Interface substitutions in a minibinder against an HxlR-type protein

The surface covered by the binder was made up of helices and neighboring loops, with mostly nonpolar side chains and some charged ones among them. It belonged to an HTH hxlR-type domain-containing protein from Chitinophagaceae, and the binder was a helical minibinder of 65 residues.

Target sequence, possibly a single domain of the protein: MVCPGEKIYDCKRQLLAIQDTLDIIGGKWKVTILGCLAMGGKRFMDLQRELAGIGPKMLSRELHELEMNGLIRKEEEGKYEMTAYSDSLKPVIQVLAEWGTQHRVKVMSMQ

Starting binder sequence: PSPREVIDEILAEPDPDRATRLMFIYLFLNPGEGPGKLSQEEQREMFDEFMRLLDEKVAAEAAAQ

The predicted pose of the binder on its target:
Amino acid sequence: MVCPGEKIYDCKRQLLAIQDTLDIIGGKWKVTILGCLAMGGKRFMDLQRELAGIGPKMLSRELHELEMNGLIRKEEEGKYEMTAYSDSLKPVIQVLAEWGTQHRVKVMSMQ
Amino acid sequence: PSPREVIDEILAEPDPDRATRLMFIYLFLNPGEGPGKLSQEEQREMFDEFMRLLDEKVAAEAAAQ
Repeated sequence: MVCPGEKIYDCKRQLLAIQDTLDIIGGKWKVTILGCLAMGGKRFMDLQRELAGIGPKMLSRELHELEMNGLIRKEEEGKYEMTAYSDSLKPVIQVLAEWGTQHRVKVMSMQ
Repeated sequence: PSPREVIDEILAEPDPDRATRLMFIYLFLNPGEGPGKLSQEEQREMFDEFMRLLDEKVAAEAAAQ
């Protein structure tokens, strides 16, 4: 539970952790890159080709940030692969899907 | 749902870029349990089929203009 009165004394730390999570999942590219890599490891140019519209500077930055977060690793021959740790994002996305589904039903009923 | 049913639902999205992003999200999540969970090879086959059908849809829309 976020900021429970009796279990967590540093509410700020939890709020910053939420912001970090949003920085990973809220953008256009990071989860999309992970989806590309779900099919197997890929080199930079293969990723750029499959992710139509991403520039090389943006792809480089996104891959670096994914590496810094431990979600991918660059293998010896330049292939990027997902780490086992990337599985820890899936329950987070599933909760978004659950909330979003109920939210869309509510919005449609207001019309 | 079967992989083809998922592809057909995603392709109902009229924006090809958005449909492609939905396909990548699905591949990352790889939902399902036991025999319903796709191997990497099955994911690649699913993605290849998705792209083939998307390209056909885009080509058909271009020819209609």

All effects described here were scored at the interface of computationally predicted structures, and none was measured.

In the starting design, the binder's second helix placed Phe24 against target Thr32, Gly35, Cys36 and Leu51, and set Phe28 among target Leu34, Met82, Ser86, Leu89, Lys90 and Ile93. Its third helix lay over target Ala38 and Met39. Every mutation was made in the binder, and each variant was compared with its parent, the best design up to that point.

The variant combining Ile25Leu, Pro31Ser and Gln43Met was superior to the starting design by the score. Pro31 had made no consistent contact, whereas Ser31 hydrogen-bonded to target Lys90 through both backbone and side chain. Met43 kept the glutamine's contact with target Ala38 and extended it to Met39, a patch suited to a flexible nonpolar side chain. Leu25, like the isoleucine, only grazed the target. The individual contributions were not separated, and all three mutations were carried forward.

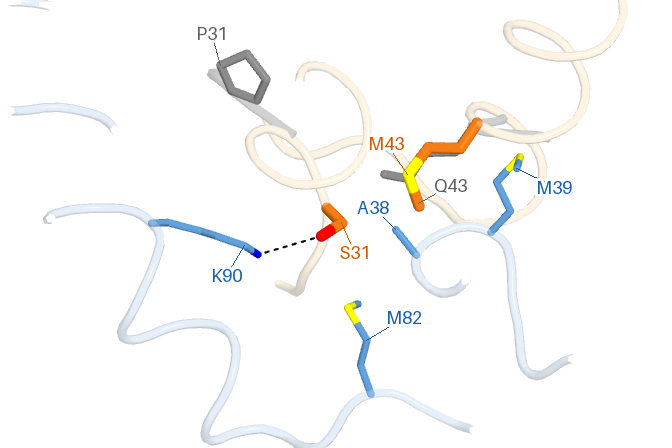
Gln43Met and Pro31Ser beside target Ala38, Met39, Met82 and Lys90, with old side chains in gray, new ones in orange and target residues in blue. Dashes in these pictures mark polar contacts in a single prediction; the text counts only contacts that most of the models share.

Arg21Glu with Phe28Tyr was predicted to be tolerated, with no clear change, and the parent was kept. Binder Arg21 had rested against the like-charged target Lys28, and glutamate turned that pairing into a salt bridge. Tyr28 retained much of the phenylalanine's packing and hydrogen-bonded to the backbone of target Ser86, but no longer lay against Leu89. Either both mutations mattered little or their effects cancelled.

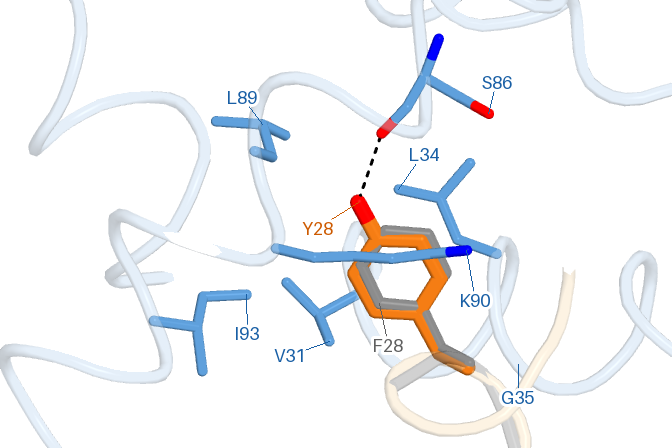
Phe28Tyr among target residues including Leu34, Ser86, Leu89, Lys90 and Ile93.

Phe28Ile, Arg44Gln and Phe47Leu together were computed to be highly unfavorable. The binder could not be placed reliably, so its new contacts were unknown. In the parent, Phe28 had filled the pocket around target Leu34 and Ile93, while binder Arg44 and Phe47 both leaned on target Met39. Shorter side chains may have left both areas poorly covered.

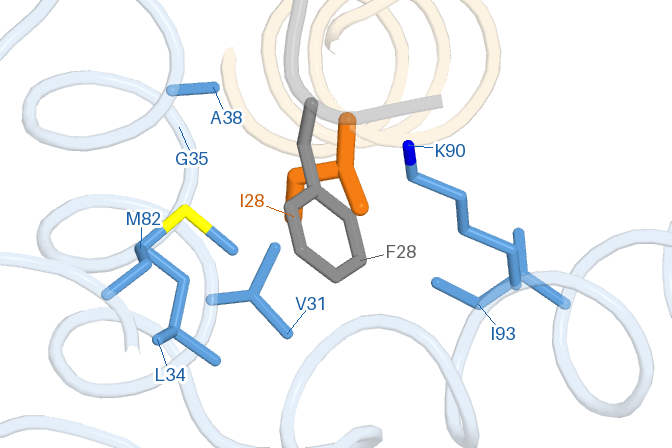
Phe28Ile with target residues including Val31, Leu34, Met82 and Ile93.

A variant carrying Arg21Met, Leu27Arg and Gly32Gln was far inferior by the score and also lacked a dependable pose. It put a charge where binder Leu27 had met the nonpolar target Met39, and it replaced a loop glycine near target Lys90 with a less flexible residue. Either could have contributed, as could the loss of the arginine beside target Lys28.

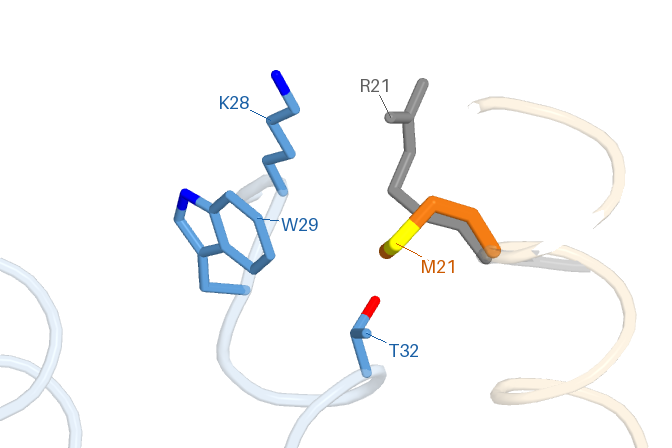
Arg21Met, overlaid on the parent's pose, near target Lys28, Trp29 and Thr32.

The combination of Phe24Leu, Met43Val and Phe47Met was about level with the parent by the score and was not adopted. Leu24 still covered target Thr32, Gly35 and Cys36, but fell short of Met39 and Leu51, which the ring had reached. Val43 and Met47 preserved the contacts of their predecessors. Elsewhere, binder Phe28 gained target Val31 and binder Gln40 gained target Gly40, while binder Leu27 left target Met39. These adjustments may have offset the leucine's shorter reach.

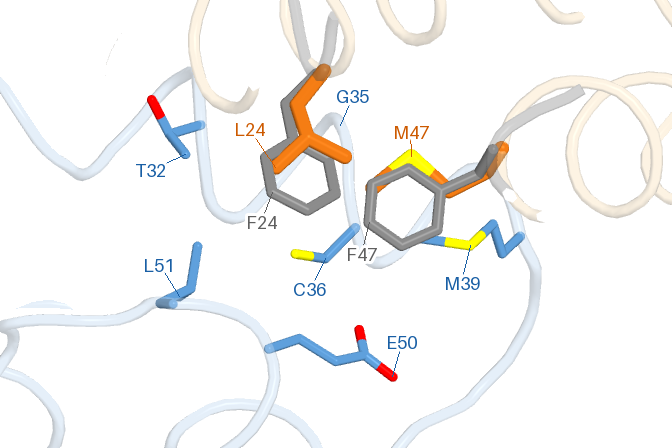
Phe24Leu and Phe47Met facing target Thr32, Gly35, Cys36, Met39, Glu50 and Leu51.

Introducing Leu27Lys, Leu29Tyr and Gln40Tyr was predicted to be severely damaging, and no trustworthy complex emerged. Binder Leu27 and Gln40 had both contacted target Met39, and binder Leu29 had lain against target Lys90 and Ile93. A new charge and two bulky rings may have been hard to accommodate there, although no single cause could be identified.

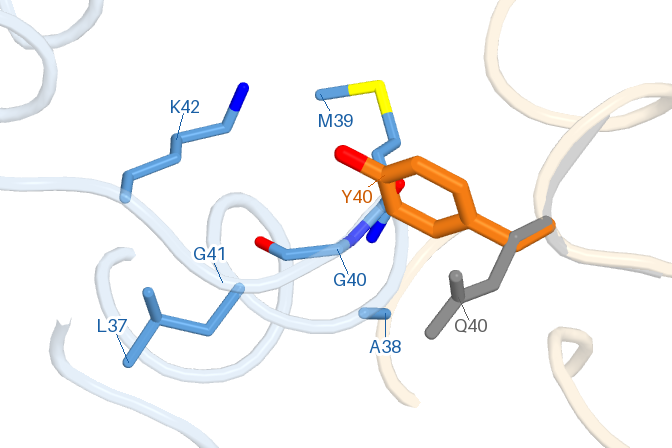
Gln40Tyr, superimposed on the parent's pose, alongside the target segment from Leu37 to Lys42.

Met23Phe, Leu27Gly and Gln40Arg were jointly computed to be favorable. Arg40 kept the glutamine's packing against target Met39, added Gly40 and formed a salt bridge with Glu81. Arginine suits such a site because its long stem can rest on a nonpolar surface while its charged tip reaches an acid. Phe23, like the methionine, had no lasting target contact, and Gly27 gave up target Met39 and merely brushed Ala38. Binder Phe47 gained target Glu50, while the side-chain hydrogen bond from binder Ser31 to target Lys90 was lost. The salt bridge was a plausible but unproven source of the gain, and this variant became the parent.

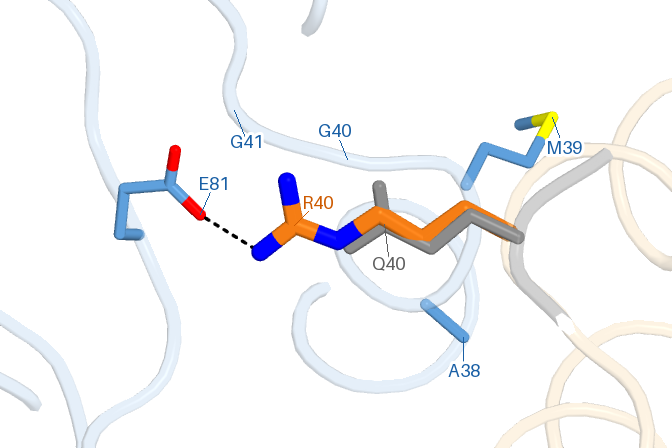
Gln40Arg with target Ala38, Met39, Gly40, Gly41 and Glu81.

The pair Asp17Glu and Asp48Ala was predicted to be advantageous. Asp17 had made no stable contact, but glutamate, longer by one methylene, reached target Ala52. Position 48 stayed out of the interface in both forms. Binder Arg21 also settled against target Trp29 and Thr32, and binder Phe28 against target Val31, which suggested a closer seating of the second helix. Both mutations passed into the new parent.

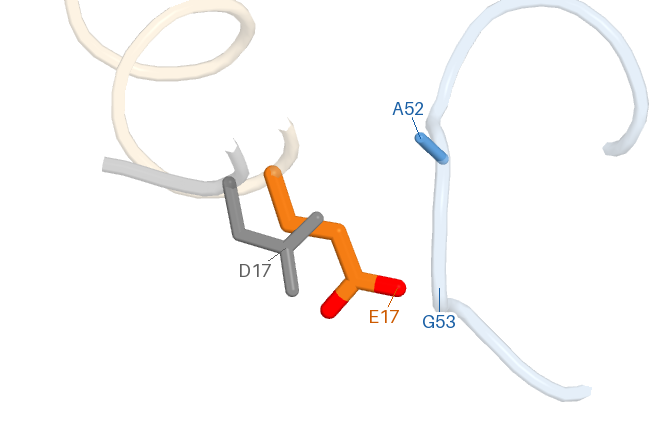
Asp17Glu next to target Ala52 and Gly53.

With Glu17Arg, Phe28Tyr and Leu29Lys, the design was far inferior by the score, and its position on the target was uncertain. Tyr28 had been tolerated earlier in different company, so suspicion fell more on the charge reversal near target Ala52 and on binder Lys29. The latter put a positive charge where leucine had contacted target Lys90 and Ile93, neither a natural partner for it.

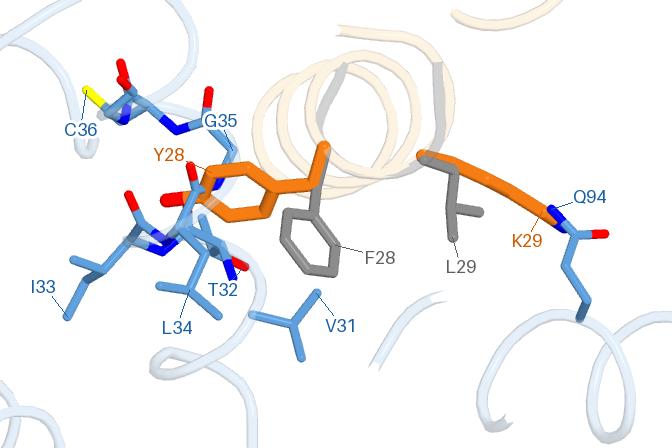
Phe28Tyr and Leu29Lys, laid onto the parent's pose, with target Val31 through Leu37 and Gln94.

Phe24Glu with Phe28Val was computed to be strongly unfavorable. No reliable pose was available, but the parent's contacts suggested a reason. Glutamate would bring a charge onto the largely nonpolar patch around target Gly35 and Cys36, and valine would fill much less of the pocket lined by target Leu34, Met82 and Ile93.

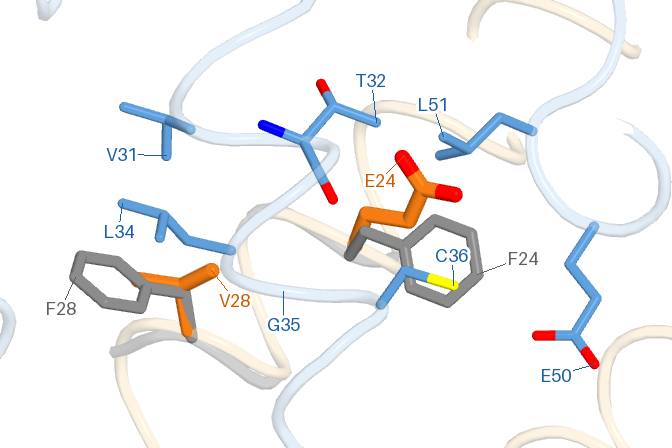
Phe28Val and Phe24Glu, placed on the parent's pose, near target residues including Val31, Leu34, Cys36 and Leu51.

The variant with Glu17Arg and Phe24Leu was inferior by the score. Arg17 maintained the contact with target Ala52. Leu24 again lost target Met39 and Leu51, and binder Arg21 came away from target Trp29. Unlike the earlier Leu24 variant, this one gained nothing elsewhere, which might explain the difference, although a cost from the charge reversal could not be excluded.

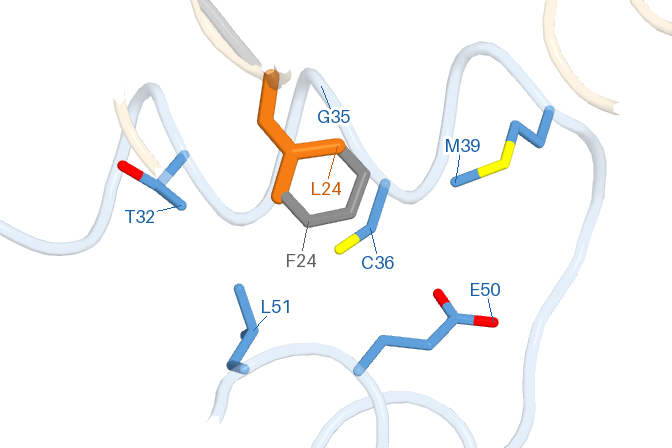
Phe24Leu opposite target Thr32, Gly35, Cys36, Met39, Glu50 and Leu51.

Pairing Phe24Leu with Phe47Glu was predicted to be very damaging. Leu24 showed the same reduced footprint. Binder Phe47 had lain against target Met39 and Glu50, and its replacement kept the former contact while setting one negative charge close to another. Binder Arg21 also lost target Trp29 and Thr32, and binder Met43 lost target Ala38. Since methionine at position 47 had been tolerated alongside Leu24 in an earlier parent, charge repulsion was a likely contributor.

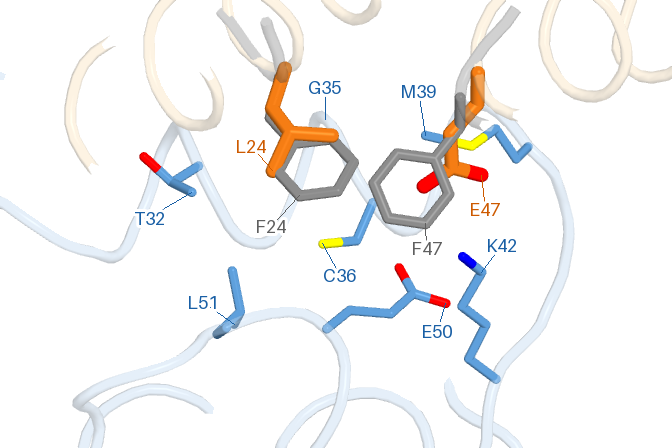
Phe24Leu and Phe47Glu with target residues including Cys36, Met39, Lys42, Glu50 and Leu51.

For Arg21Gln with Phe28Met, the computed effect was highly unfavorable. Gln21 only skimmed target Lys28, Trp29 and Thr32, against which arginine had packed. Met28 stayed in the pocket but lost target Met82, Ser86 and Leu89, together with the backbone hydrogen bond to Lys90. Binder Leu29 and Met43 also shed contacts. Any relief of the repulsion near target Lys28 was apparently outweighed by the looser packing.

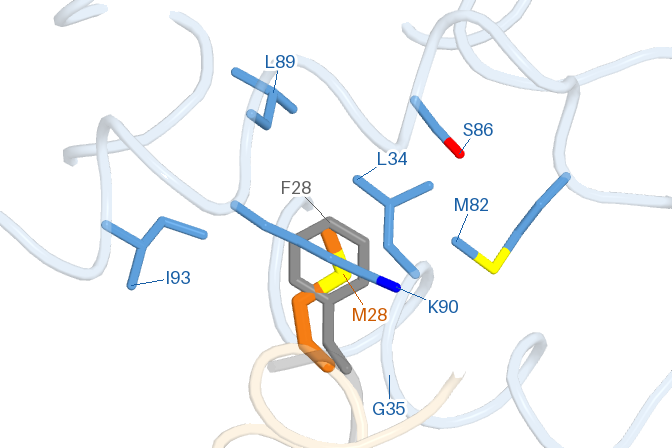
Phe28Met among target residues including Leu34, Met82, Ser86, Leu89 and Ile93.

Arg21Glu and Arg44Lys gave a variant that was inferior by the score. This time Glu21 made only glancing contact with target Lys28 and Thr32, and the salt bridge to that lysine came from binder Glu17. Lys44 still lay against target Met39 but lacked the arginine's hydrogen bond to its backbone, and binder Phe28 lost target Val31. Better charge pairing seemed insufficient to repay these losses.

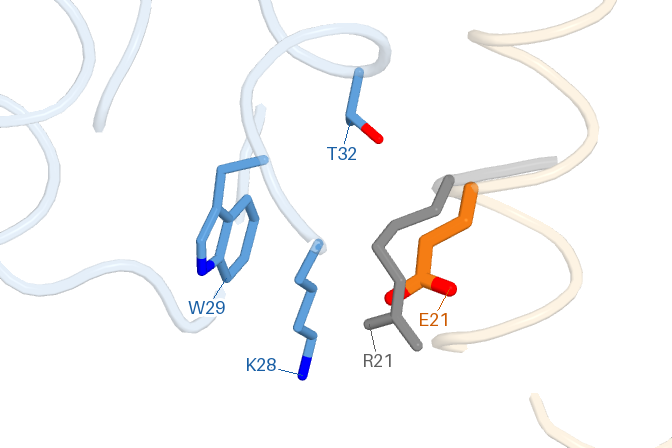
Arg21Glu beside target Lys28, Trp29 and Thr32.

The set of Phe24Met, Ser31Ile and Arg40Ile was predicted to be severely damaging. Met24 reached the same target residues as phenylalanine, and Ile31 kept the backbone hydrogen bond to target Lys90 while adding packing against Ala38 and Met39. Ile40, however, lost target Gly40 and the salt bridge to Glu81. Binder Phe28 and Met43 also parted from target Ser86 and Ala38, respectively. The result was consistent with an important role for the salt bridge, though methionine may also have been a poor substitute for a flat ring.

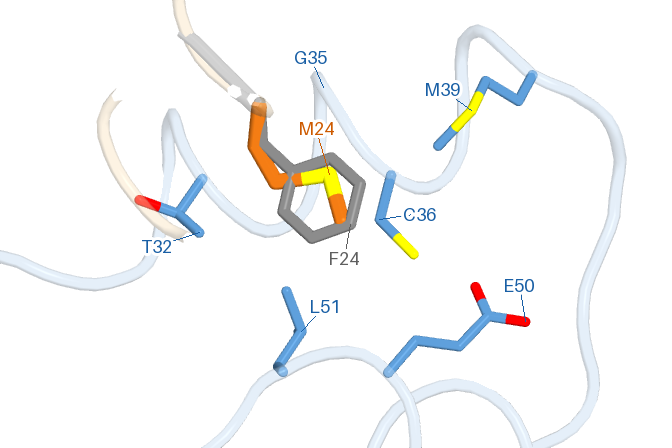
Phe24Met facing target Thr32, Gly35, Cys36, Met39, Glu50 and Leu51.

Glu17Asp combined with Met43Ala was computed to be strongly unfavorable. Asp17 no longer reached target Ala52, and Ala43 kept target Met39 but lost Ala38. Binder Arg21 withdrew from target Trp29 and Thr32, undoing contacts that had appeared with Glu17. Binder Ser31 regained its side-chain hydrogen bond to target Lys90, but this apparently did not compensate for shortening side chains on both helices.

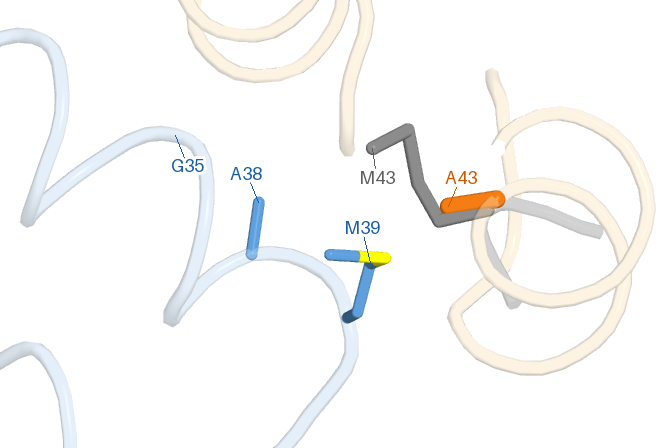
Met43Ala near target Gly35, Ala38 and Met39.

A variant bearing Met43Leu and Arg44Tyr was far inferior by the score. Leu43 contacted target Ala38 and Met39 as methionine had, and Tyr44 remained against target Met39 without the hydrogen bond to its backbone. Binder Phe28 lost target Ser86, while binder Ser31 recovered its side-chain bond to target Lys90. These modest changes did not fully explain so large a decline.

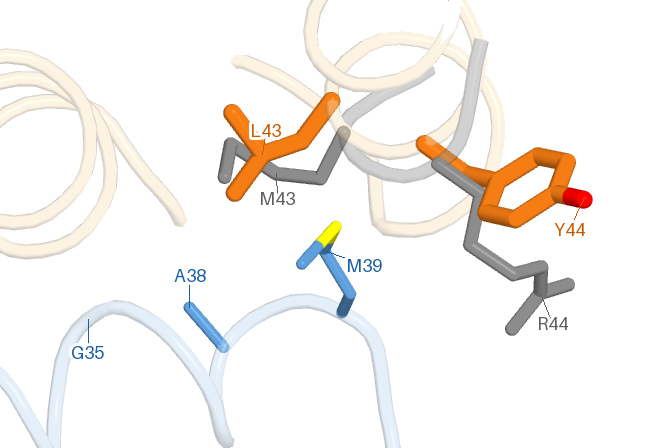
Met43Leu and Arg44Tyr with target Gly35, Ala38 and Met39.

Together, Glu17Asp, Phe24Ile and Phe47Leu were predicted to be highly damaging, and the binder had no well-defined placement. The parent's side chains had reached target Ala52, Leu51 and Glu50, respectively, so smaller replacements may have loosened the hold on this whole stretch of the target.

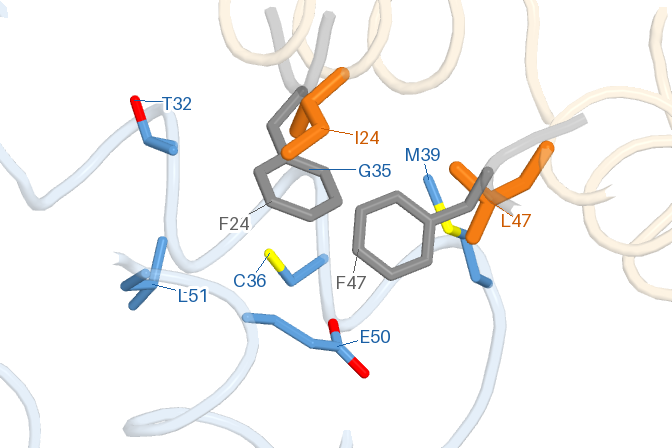
Phe24Ile and Phe47Leu, overlaid on the parent's pose, with target Thr32, Gly35, Cys36, Met39, Glu50 and Leu51.

The best design overall was the parent established by Asp17Glu and Asp48Ala, which also carried Met23Phe, Ile25Leu, Leu27Gly, Pro31Ser, Gln40Arg and Gln43Met. It was far superior to the starting design by the score, and its interface was predicted with confidence.

Final binder sequence: PSPREVIDEILAEPDPERATRLFFLYGFLNSGEGPGKLSREEMREMFAEFMRLLDEKVAAEAAAQ

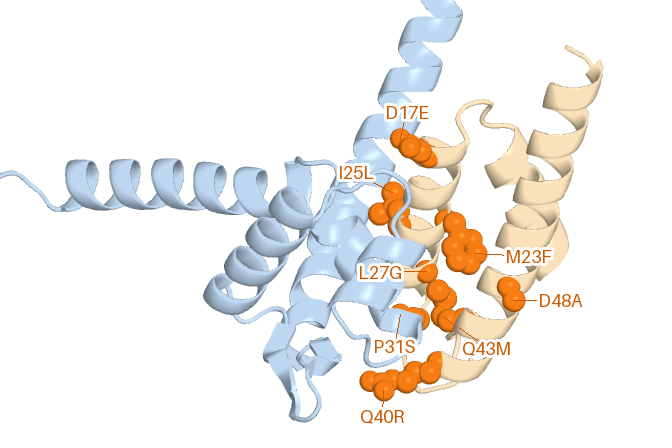
The whole final complex, with the target in pale blue, the binder in pale orange and side chains that differ from the start as orange spheres.

Because mutations were always made in groups, the preferences at single positions remained inferences. On the binder's second helix, the predictions favored two aromatic anchors: Phe28 in the pocket formed around target Leu34, Met82, Leu89 and Ile93, and Phe24 across target Thr32, Gly35, Cys36, Met39 and Leu51. Tyrosine at 28 and leucine at 24 were each tolerated in one combination, but neither appeared in an improved design. Around these anchors, the favored binder residues were a glutamate at 17 long enough to reach target Ala52, an arginine at 21 lying along target Lys28, Trp29 and Thr32 despite the like charge, and a leucine at 29 against target Lys90 and Ile93. In the following loop, binder Ser31 supplied a backbone hydrogen bond to target Lys90.

On the third helix, the predictions favored surrounding target Met39 with the nonpolar binder residues Met43 and Phe47 and with two arginines, one at 40 to pair with target Glu81 and one at 44 to hydrogen-bond to the target backbone. They disfavored combinations that removed the ring at 28, introduced a charge at 24 or 29, placed an acid at 47 beside target Glu50, cut position 43 back to alanine, or replaced either of those arginines.